Q: What chemical problem does this site on a YybH family protein from Alphaproteobacteria pose for a nanobody?

A: It mixes methionines and other nonpolar side chains with polar groups and exposed backbone, across helices, strands and loops. A binder must cover the greasy parts without burying polar atoms unpartnered. Structures and outcomes here are computed, with each effect judged from a model's assessment of the interface and nothing measured in a lab.

Q: The target is MPLMVKDIGPTEDVEAIRNQRRGWKDAFVAKNVEQILSYYAPGDELVSYDIMPPLEYSGLDVYRESWKNFFGAFEGSPGMDNKDLQVKCSGDIAFATNLIRLHGKMSGHDVSMWLRETCCMRKIDGKWLLVHDHVSVPMDLSNGMALTGLTPT

The starting nanobody is QVQLQESGGGLVQAGDSLRLSCTTSGSSLSRYAMGWFRQAPGEEREFGASITTDGSTNYADSVKGRFTISRDNAKNTVYLQMNSLKAEDTAVYYCAAGYELYETGAIFFTYWGQGTQVTVSS

Folding the sequences together gives this model.
Amino acid sequence: MPLMVKDIGPTEDVEAIRNQRRGWKDAFVAKNVEQILSYYAPGDELVSYDIMPPLEYSGLDVYRESWKNFFGAFEGSPGMDNKDLQVKCSGDIAFATNLIRLHGKMSGHDVSMWLRETCCMRKIDGKWLLVHDHVSVPMDLSNGMALTGLTPT
Amino acid sequence: QVQLQESGGGLVQAGDSLRLSCTTSGSSLSRYAMGWFRQAPGEEREFGASITTDGSTNYADSVKGRFTISRDNAKNTVYLQMNSLKAEDTAVYYCAAGYELYETGAIFFTYWGQGTQVTVSS
């Protein structure tokens, strides 16, 4: 079944954002920390919410170190798949949503887990740059456990 | 937040043994799964060994049978006993602490030490 397009906003902006998301994924697969950070707003504007502590990353310097540590835990290249990417933009503000599958080998174990991802962007000097991203998994409220094994329908 | 400090690195000859220590502060070791990683010059950081909060261990194939990870929660210390060292084991060794994904046994390492150099001369 082809992916339904649910994008909202000027075609040129939607296309630029979709290209940026593709470039970000290529940088992720390459473990290229500086290229990943090039998609983020400069300075201290970034706030990122990951599934792991700390509660937040604020600013690029701490975020750079978090990526170095994250990639250091992978044996070989990590992988990322996307499903249901949707882009909504108006003026110089946008957000994109999708499900992402993180996969690879960590600490001697094969990992495959789907996460929810929201990316929030501003158009700064003609470029769509991330000012916020958020990844999460659902939780089983009956026991407080993260549900890392769910898959898209 | 938990801080990690490695010690015990140094220069040894091939075939020697060496024991690395990693001491935690700011939080109890008992709360974390722990691991040892290493990074040779010009290479990516490589998984070596891990130990869960309940003591289950896992090892990369390259070190299995030669390295042993252990933990002493009362002393807030995790150890890496390295036997039969080879020139290929030369690297900066990093202690890491993290959280288990109980469905897979994988550990998402969040906290890292500064590293300790191990050099094995042939």
């Amino acid at each position: 079944m082809p992916l339904m397009v649910k994008d909202i906003g000027p075609t040129e902006d939607v296309e630029a954002i979709r290209n940026q998301r593709r470039g970000w994924k290529d940088a992720f697969v390459a473990k290229n920390v500086e290229q990943i950070l090039s998609y983020y707003a400069p300075g201290d504007e970034l706030v990122s919410y990951d599934i792991m502590p700390p509660l937040e990353y604020s600013g690029l310097d701490v975020y750079r170190e978090s990526w170095k540590n994250f990639f250091g835990a992978f044996e070989g290249s990590p992988g990322m798949d996307n499903k249901d990417l949707q882009v909504k933009c108006s003026g110089d503000i946008a957000f994109a949503t999708n499900l992402i599958r993180l996969h690879g080998k960590m600490s001697g174990h094969d990992v495959s887990m789907w996460l929810r991802e929201t990316c929030c962007m501003r158009k700064i000097d003609g470029k769509w740059l991330l000012v916020h991203d958020h990844v999460s998994v659902p939780m089983d409220l009956s026991n407080g456990m993260a549900l890392t094994g769910l898959t898209p329908t | 937040q938990v801080q990690l400090q490695e010690s015990g690195g140094g220069l040894v000859q091939a075939g020697d043994s060496l024991r690395l220590s990693c001491t935690t502060s700011g939080s109890s070791l008992s709360r974390y799964a722990m691991g040892w990683f290493r990074q040779a010059p010009g290479e990516e950081r490589e998984f070596g060994a891990s130990i869960t909060t309940d003591g289950s261990t896992n090892y990369a194939d390259s070190v299995k049978g030669r390295f042993t990870i252990s933990r002493d929660n009362a002393k807030n210390t995790v150890y890496l006993q390295m036997n039969s060292l080879k020139a290929e084991d030369t690297a900066v060794y990093y202690c890491a602490a993290g959280y288990e994904l109980y469905e897979t046994g994988a550990i998402f390492f969040t906290y890292w030490g500064q590293g300790t150099q191990v050099t094995v001369s042939s």

Numbering runs sequentially along each chain, with no antibody scheme. How do they meet?

A: The nanobody's CDR3 lies against target M52, P53, the M106 to M113 stretch and the region around T148. Its framework covers target N69, G72, A73 and E75, and its E44 forms a salt bridge with target K31.

Q: How does the nanobody fare with N58R+G105S?

A: It ranks far worse. Binder N58, in CDR2, hydrogen-bonds to the target S107 backbone, while G105, in CDR3, grazes target H109. The candidate has no reliable pose, so contacts cannot explain the loss.

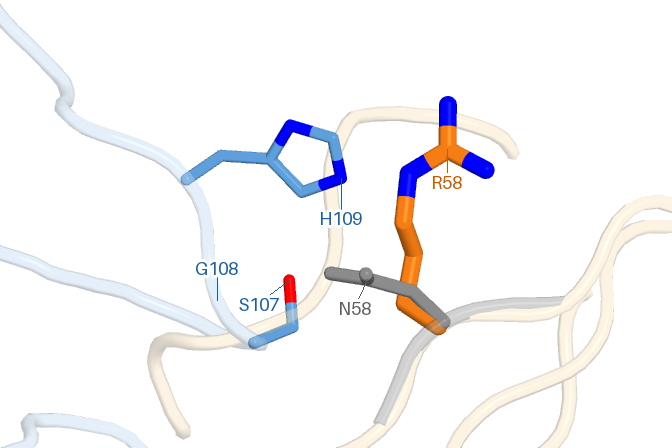
N58R, overlaid on the earlier pose near target S107, G108 and H109, with the old side chain gray, the new orange and the target blue. Each close-up shows one of several predicted models, with close polar atoms joined by dashes; the description keeps to bonds found in a majority of the models.

Q: What about F108L+F109Y in CDR3?

A: The pair is predicted to impair binding. Leucine keeps F108's contacts with target M52 and M106 but loses I51 and M113, and binder 109 stays peripheral. Hydrogen bonds to the target S107 and G149 backbones also disappear. The smaller side chain may underfill this nonpolar patch.

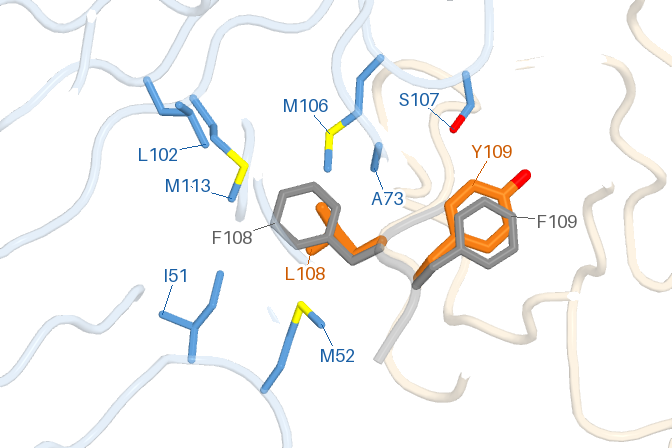
F108L+F109Y with target I51, M52, A73, L102, M106, S107 and M113.

Q: And Y102T+G105K, in the same loop?

A: It is predicted to be tolerated, with no clear change. Threonine gives up the tyrosine's packing on target M145, while lysine settles against target H109. These changes may offset each other, and the start remains the running best.

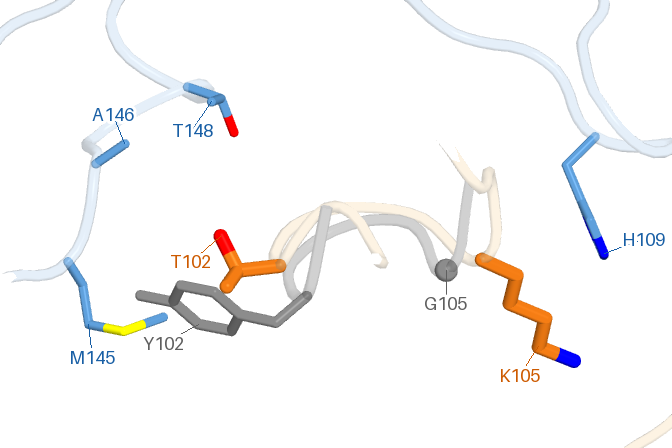
Y102T+G105K with target H109, M145, A146 and T148.

Q: What does N58L+I107L do?

A: It ranks worse. Leucine 58 cannot make the asparagine's hydrogen bond to target S107, and binder 107, in CDR3, loses its backbone bond to the same residue. Framework F47 also leaves target E75. Either mutation could be responsible.

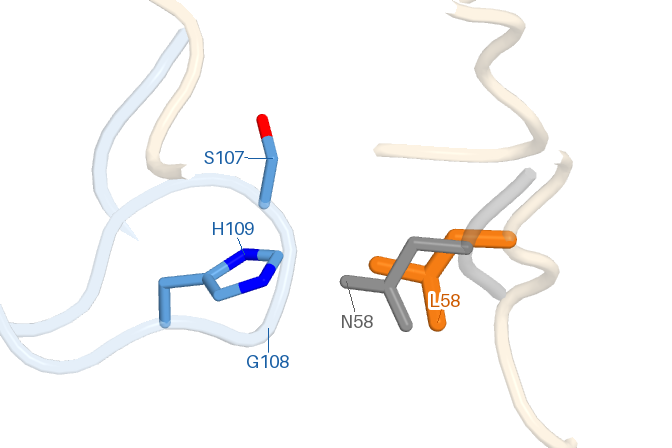
N58L with target S107, G108 and H109.

Q: And N58E+E103T?

A: The ranking is about level. Position 58 again loses its bond to target S107, so that bond looks dispensable here. In CDR3, threonine keeps E103's hydrogen bond to target T148 but not to G149. A new bond from binder Y102 to the target A146 backbone may compensate.

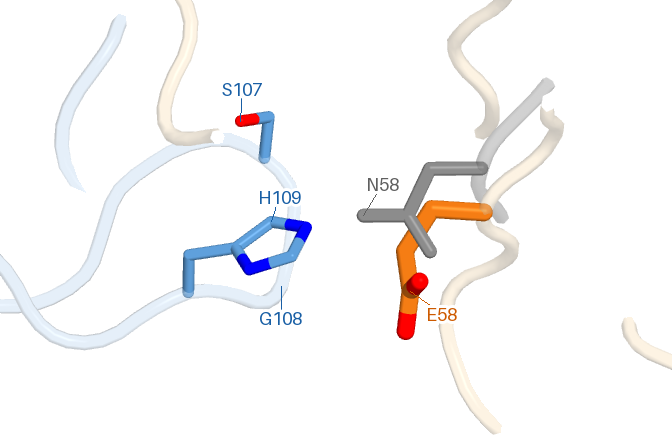
N58E with target S107, G108 and H109.

Q: How does Y99R+L101I, within CDR3, compare?

A: It is a poorer predicted binder. Y99 rests on target M52 and P53, whereas arginine finds no stable partner, perhaps because a charge suits that nonpolar surface poorly. Isoleucine gains packing on target M113, but binder F108 loses it.

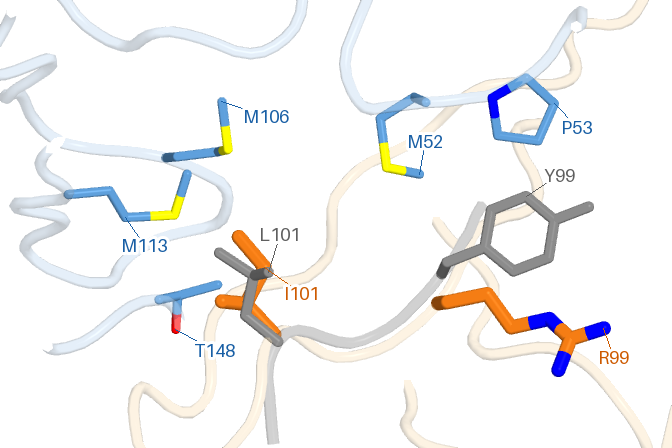
Y99R+L101I with target M52, P53, M106, M113 and T148.

Q: What about T110A alone?

A: The prediction is essentially unchanged. This CDR3 threonine only brushes target M52 and P53, and alanine still brushes M52, so the hydroxyl seems to add little. The mutation is not kept.

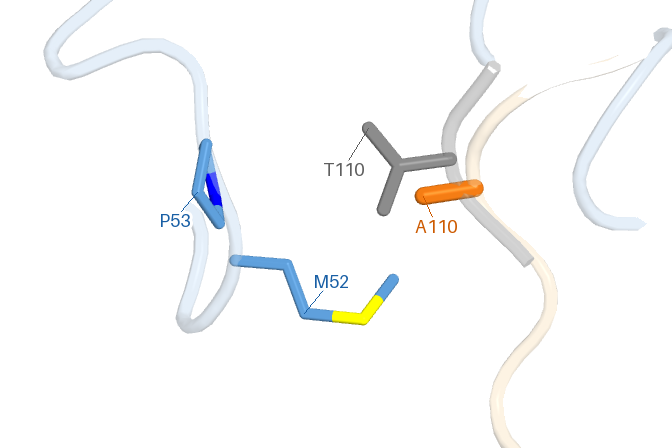
T110A with target M52 and P53.

Q: And A106S+T110E?

A: That is a large predicted loss. Binder A106, in CDR3, packs against target H109, but the candidate cannot be placed with confidence. A hydroxyl there or a charge near target M52 might be unwelcome, though no contacts confirm either.

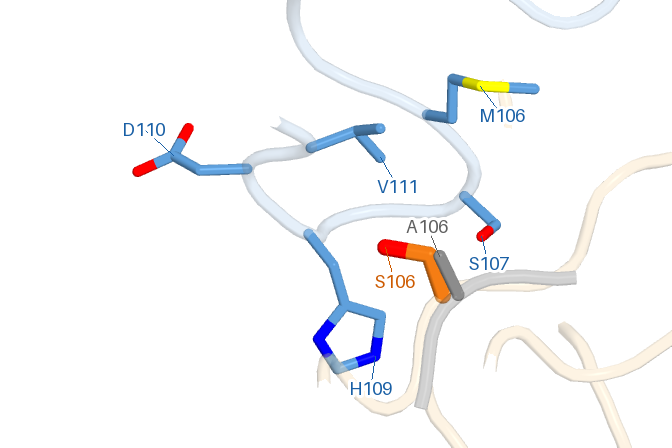
A106S with target M106, S107, H109, D110 and V111.

Q: What happens with Y99S+I107F?

A: It ranks far worse. Serine loses the ring's packing on target M52 and P53, and phenylalanine leans on target S107 without the earlier backbone hydrogen bond. Those losses seem to outweigh new packing by binder L101, F108 and T110.

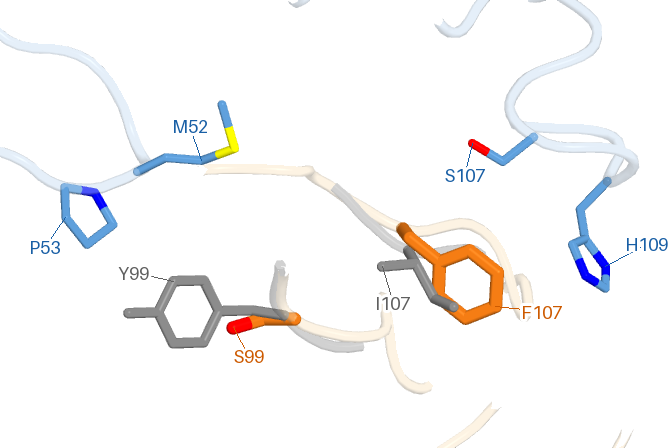
Y99S+I107F with target M52, P53, S107 and H109.

Q: And L101Q?

A: It is predicted to improve binding. Leucine hardly reaches target M113 and T148, while glutamine hydrogen-bonds to T148, suggesting that this spot rewards a polar tip. Binder F108 also shifts from target M52 to V111. This becomes the running best.

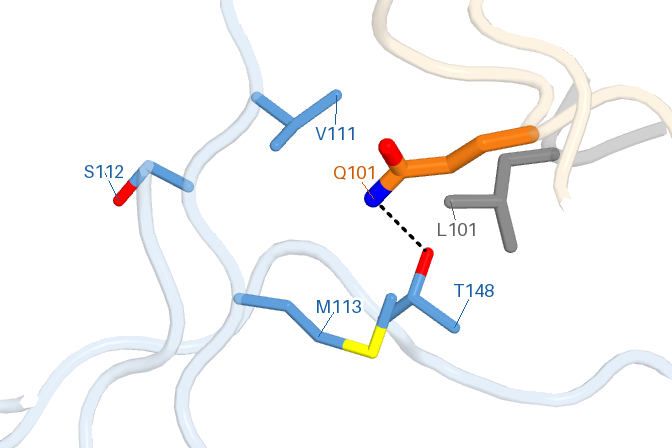
L101Q with target V111, S112, M113 and T148.

Q: On that background, what does Y102P+G105R do?

A: It ranks better, and both mutations carry forward. Binder Y102 has no lasting contact by now, and proline skims target T148, possibly stiffening the loop. Arginine lies against target H109. Binder Q101 gains packing on target M113 and switches its T148 bond to the backbone, although binder T104 loses its backbone bond to H109. Neither mutation can take sole credit.

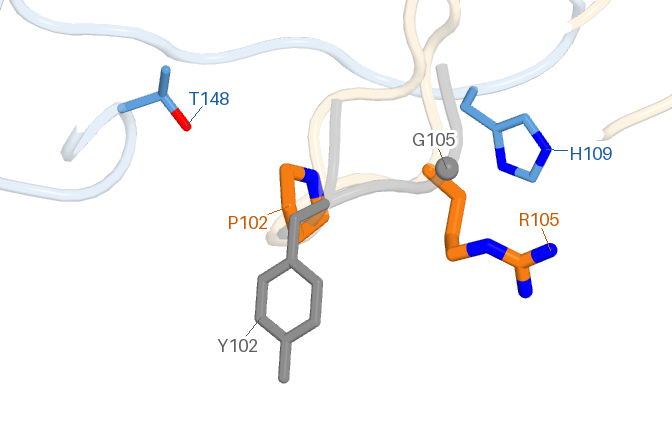
Y102P+G105R with target H109 and T148.

Q: What about Q101L+T110A?

A: It is predicted to be damaging. Glutamine bonds to the target S112 and T148 backbones, which leucine's side chain cannot do, and binder T104, A106 and F108 all lose packing on target V111. Alanine 110 still just grazes target M52. Since T110A alone was neutral earlier, losing the amide is the likelier cause.

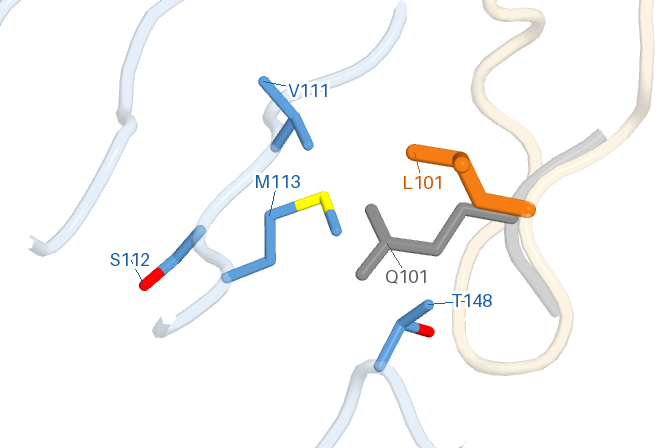
Q101L with target V111, S112, M113 and T148.

Q: And Y99W+F108Y?

A: This candidate ranks worse. Tryptophan trades target M52 for M113 and T148. Tyrosine keeps target M106, V111 and M113 but loses L102. Its hydroxyl may suit that greasy patch poorly, though the larger ring at 99 could equally be responsible.

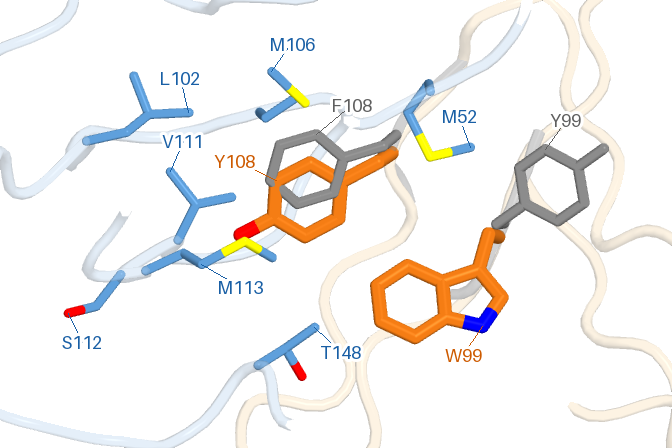
Y99W+F108Y with target M52, L102, M106, V111, S112, M113 and T148.

Q: How does A106G+T110A fare?

A: It brings a predicted gain and becomes the running best. Glycine gives up the alanine's packing on target V111, but binder A110 and F108 now pack on target M52 in place of Y99. Binder Y111 reaches target P53, and W112 reaches A73. Smaller residues may let the loop settle differently, though glycine's own share is not isolated.

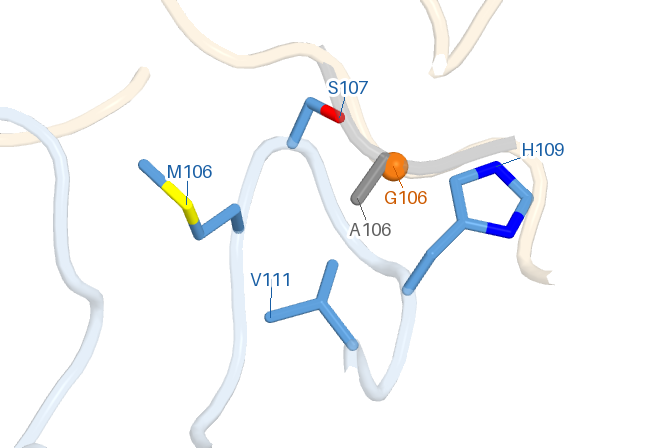
A106G with target M106, S107, H109 and V111.

Q: What about T104N+I107T?

A: It is predicted to impair binding severely. In the running best, binder T104 and I107 make backbone hydrogen bonds to target H109 and S107, and pack on V111 and S107, respectively. Their side chains may help position the loop, but the candidate yields no trustworthy pose to check.

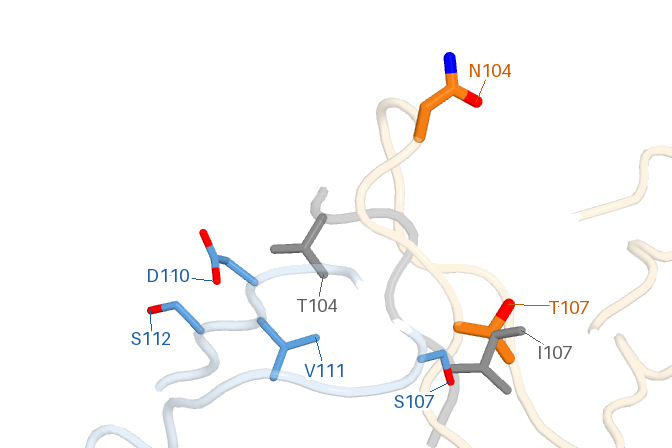
T104N+I107T with target S107, D110, V111 and S112.

Q: And E103G?

A: It ranks worse. Glutamate hydrogen-bonds to target T148 and the G149 backbone, and glycine holds neither, although binder Q101 gains a bond to T148. Threonine kept the T148 bond and was tolerated alongside N58E, so hydrogen bonding may matter more here than charge.

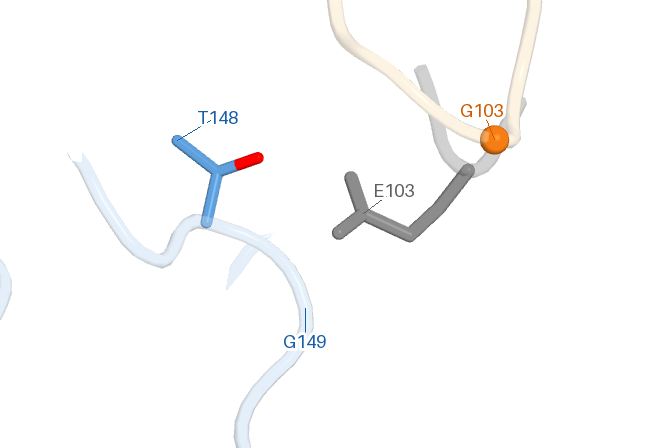
E103G with target T148 and G149.

Q: Which design comes out best overall?

A: The one carrying L101Q+Y102P+G105R+A106G+T110A, which ranks far better than the start and has a confidently predicted interface.

Its sequence is QVQLQESGGGLVQAGDSLRLSCTTSGSSLSRYAMGWFRQAPGEEREFGASITTDGSTNYADSVKGRFTISRDNAKNTVYLQMNSLKAEDTAVYYCAAGYEQPETRGIFFAYWGQGTQVTVSS

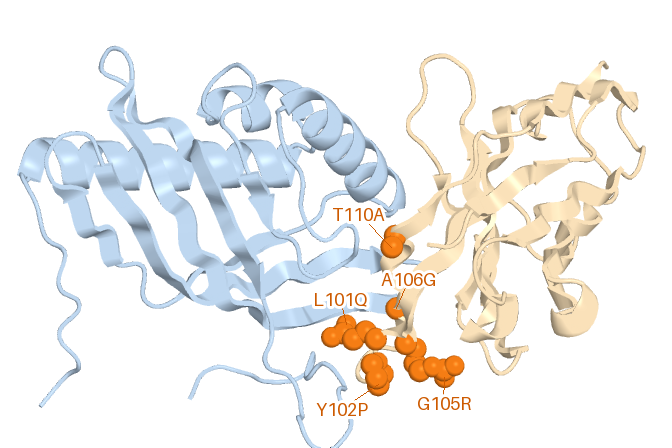
The final complex, with the target pale blue, the binder pale orange and side chains that differ from the start as orange spheres.

Q: What does this target want from a binder?

A: The predictions favor phenylalanine at binder 108, against target M52, L102, M106, V111 and M113, with polar partners nearby: glutamine at 101 for the target S112 and T148 backbones, and a hydrogen-bonding side chain at 103 for T148. They favor keeping binder T104 and I107, whose backbones bond to target H109 and S107. As pairs, they favor proline at 102 with arginine at 105, and small residues at 106 and 110. Framework F37, E44, R45, F47 and W112 complete the modelled interface, though no candidate varies them.

The clearest things to avoid are leucine at binder 101 and glycine at 103. Replacing binder Y99, I107 or F108 also ranks lower every time, as do N58R+G105S and A106S+T110E, but these warnings all rest on paired mutations.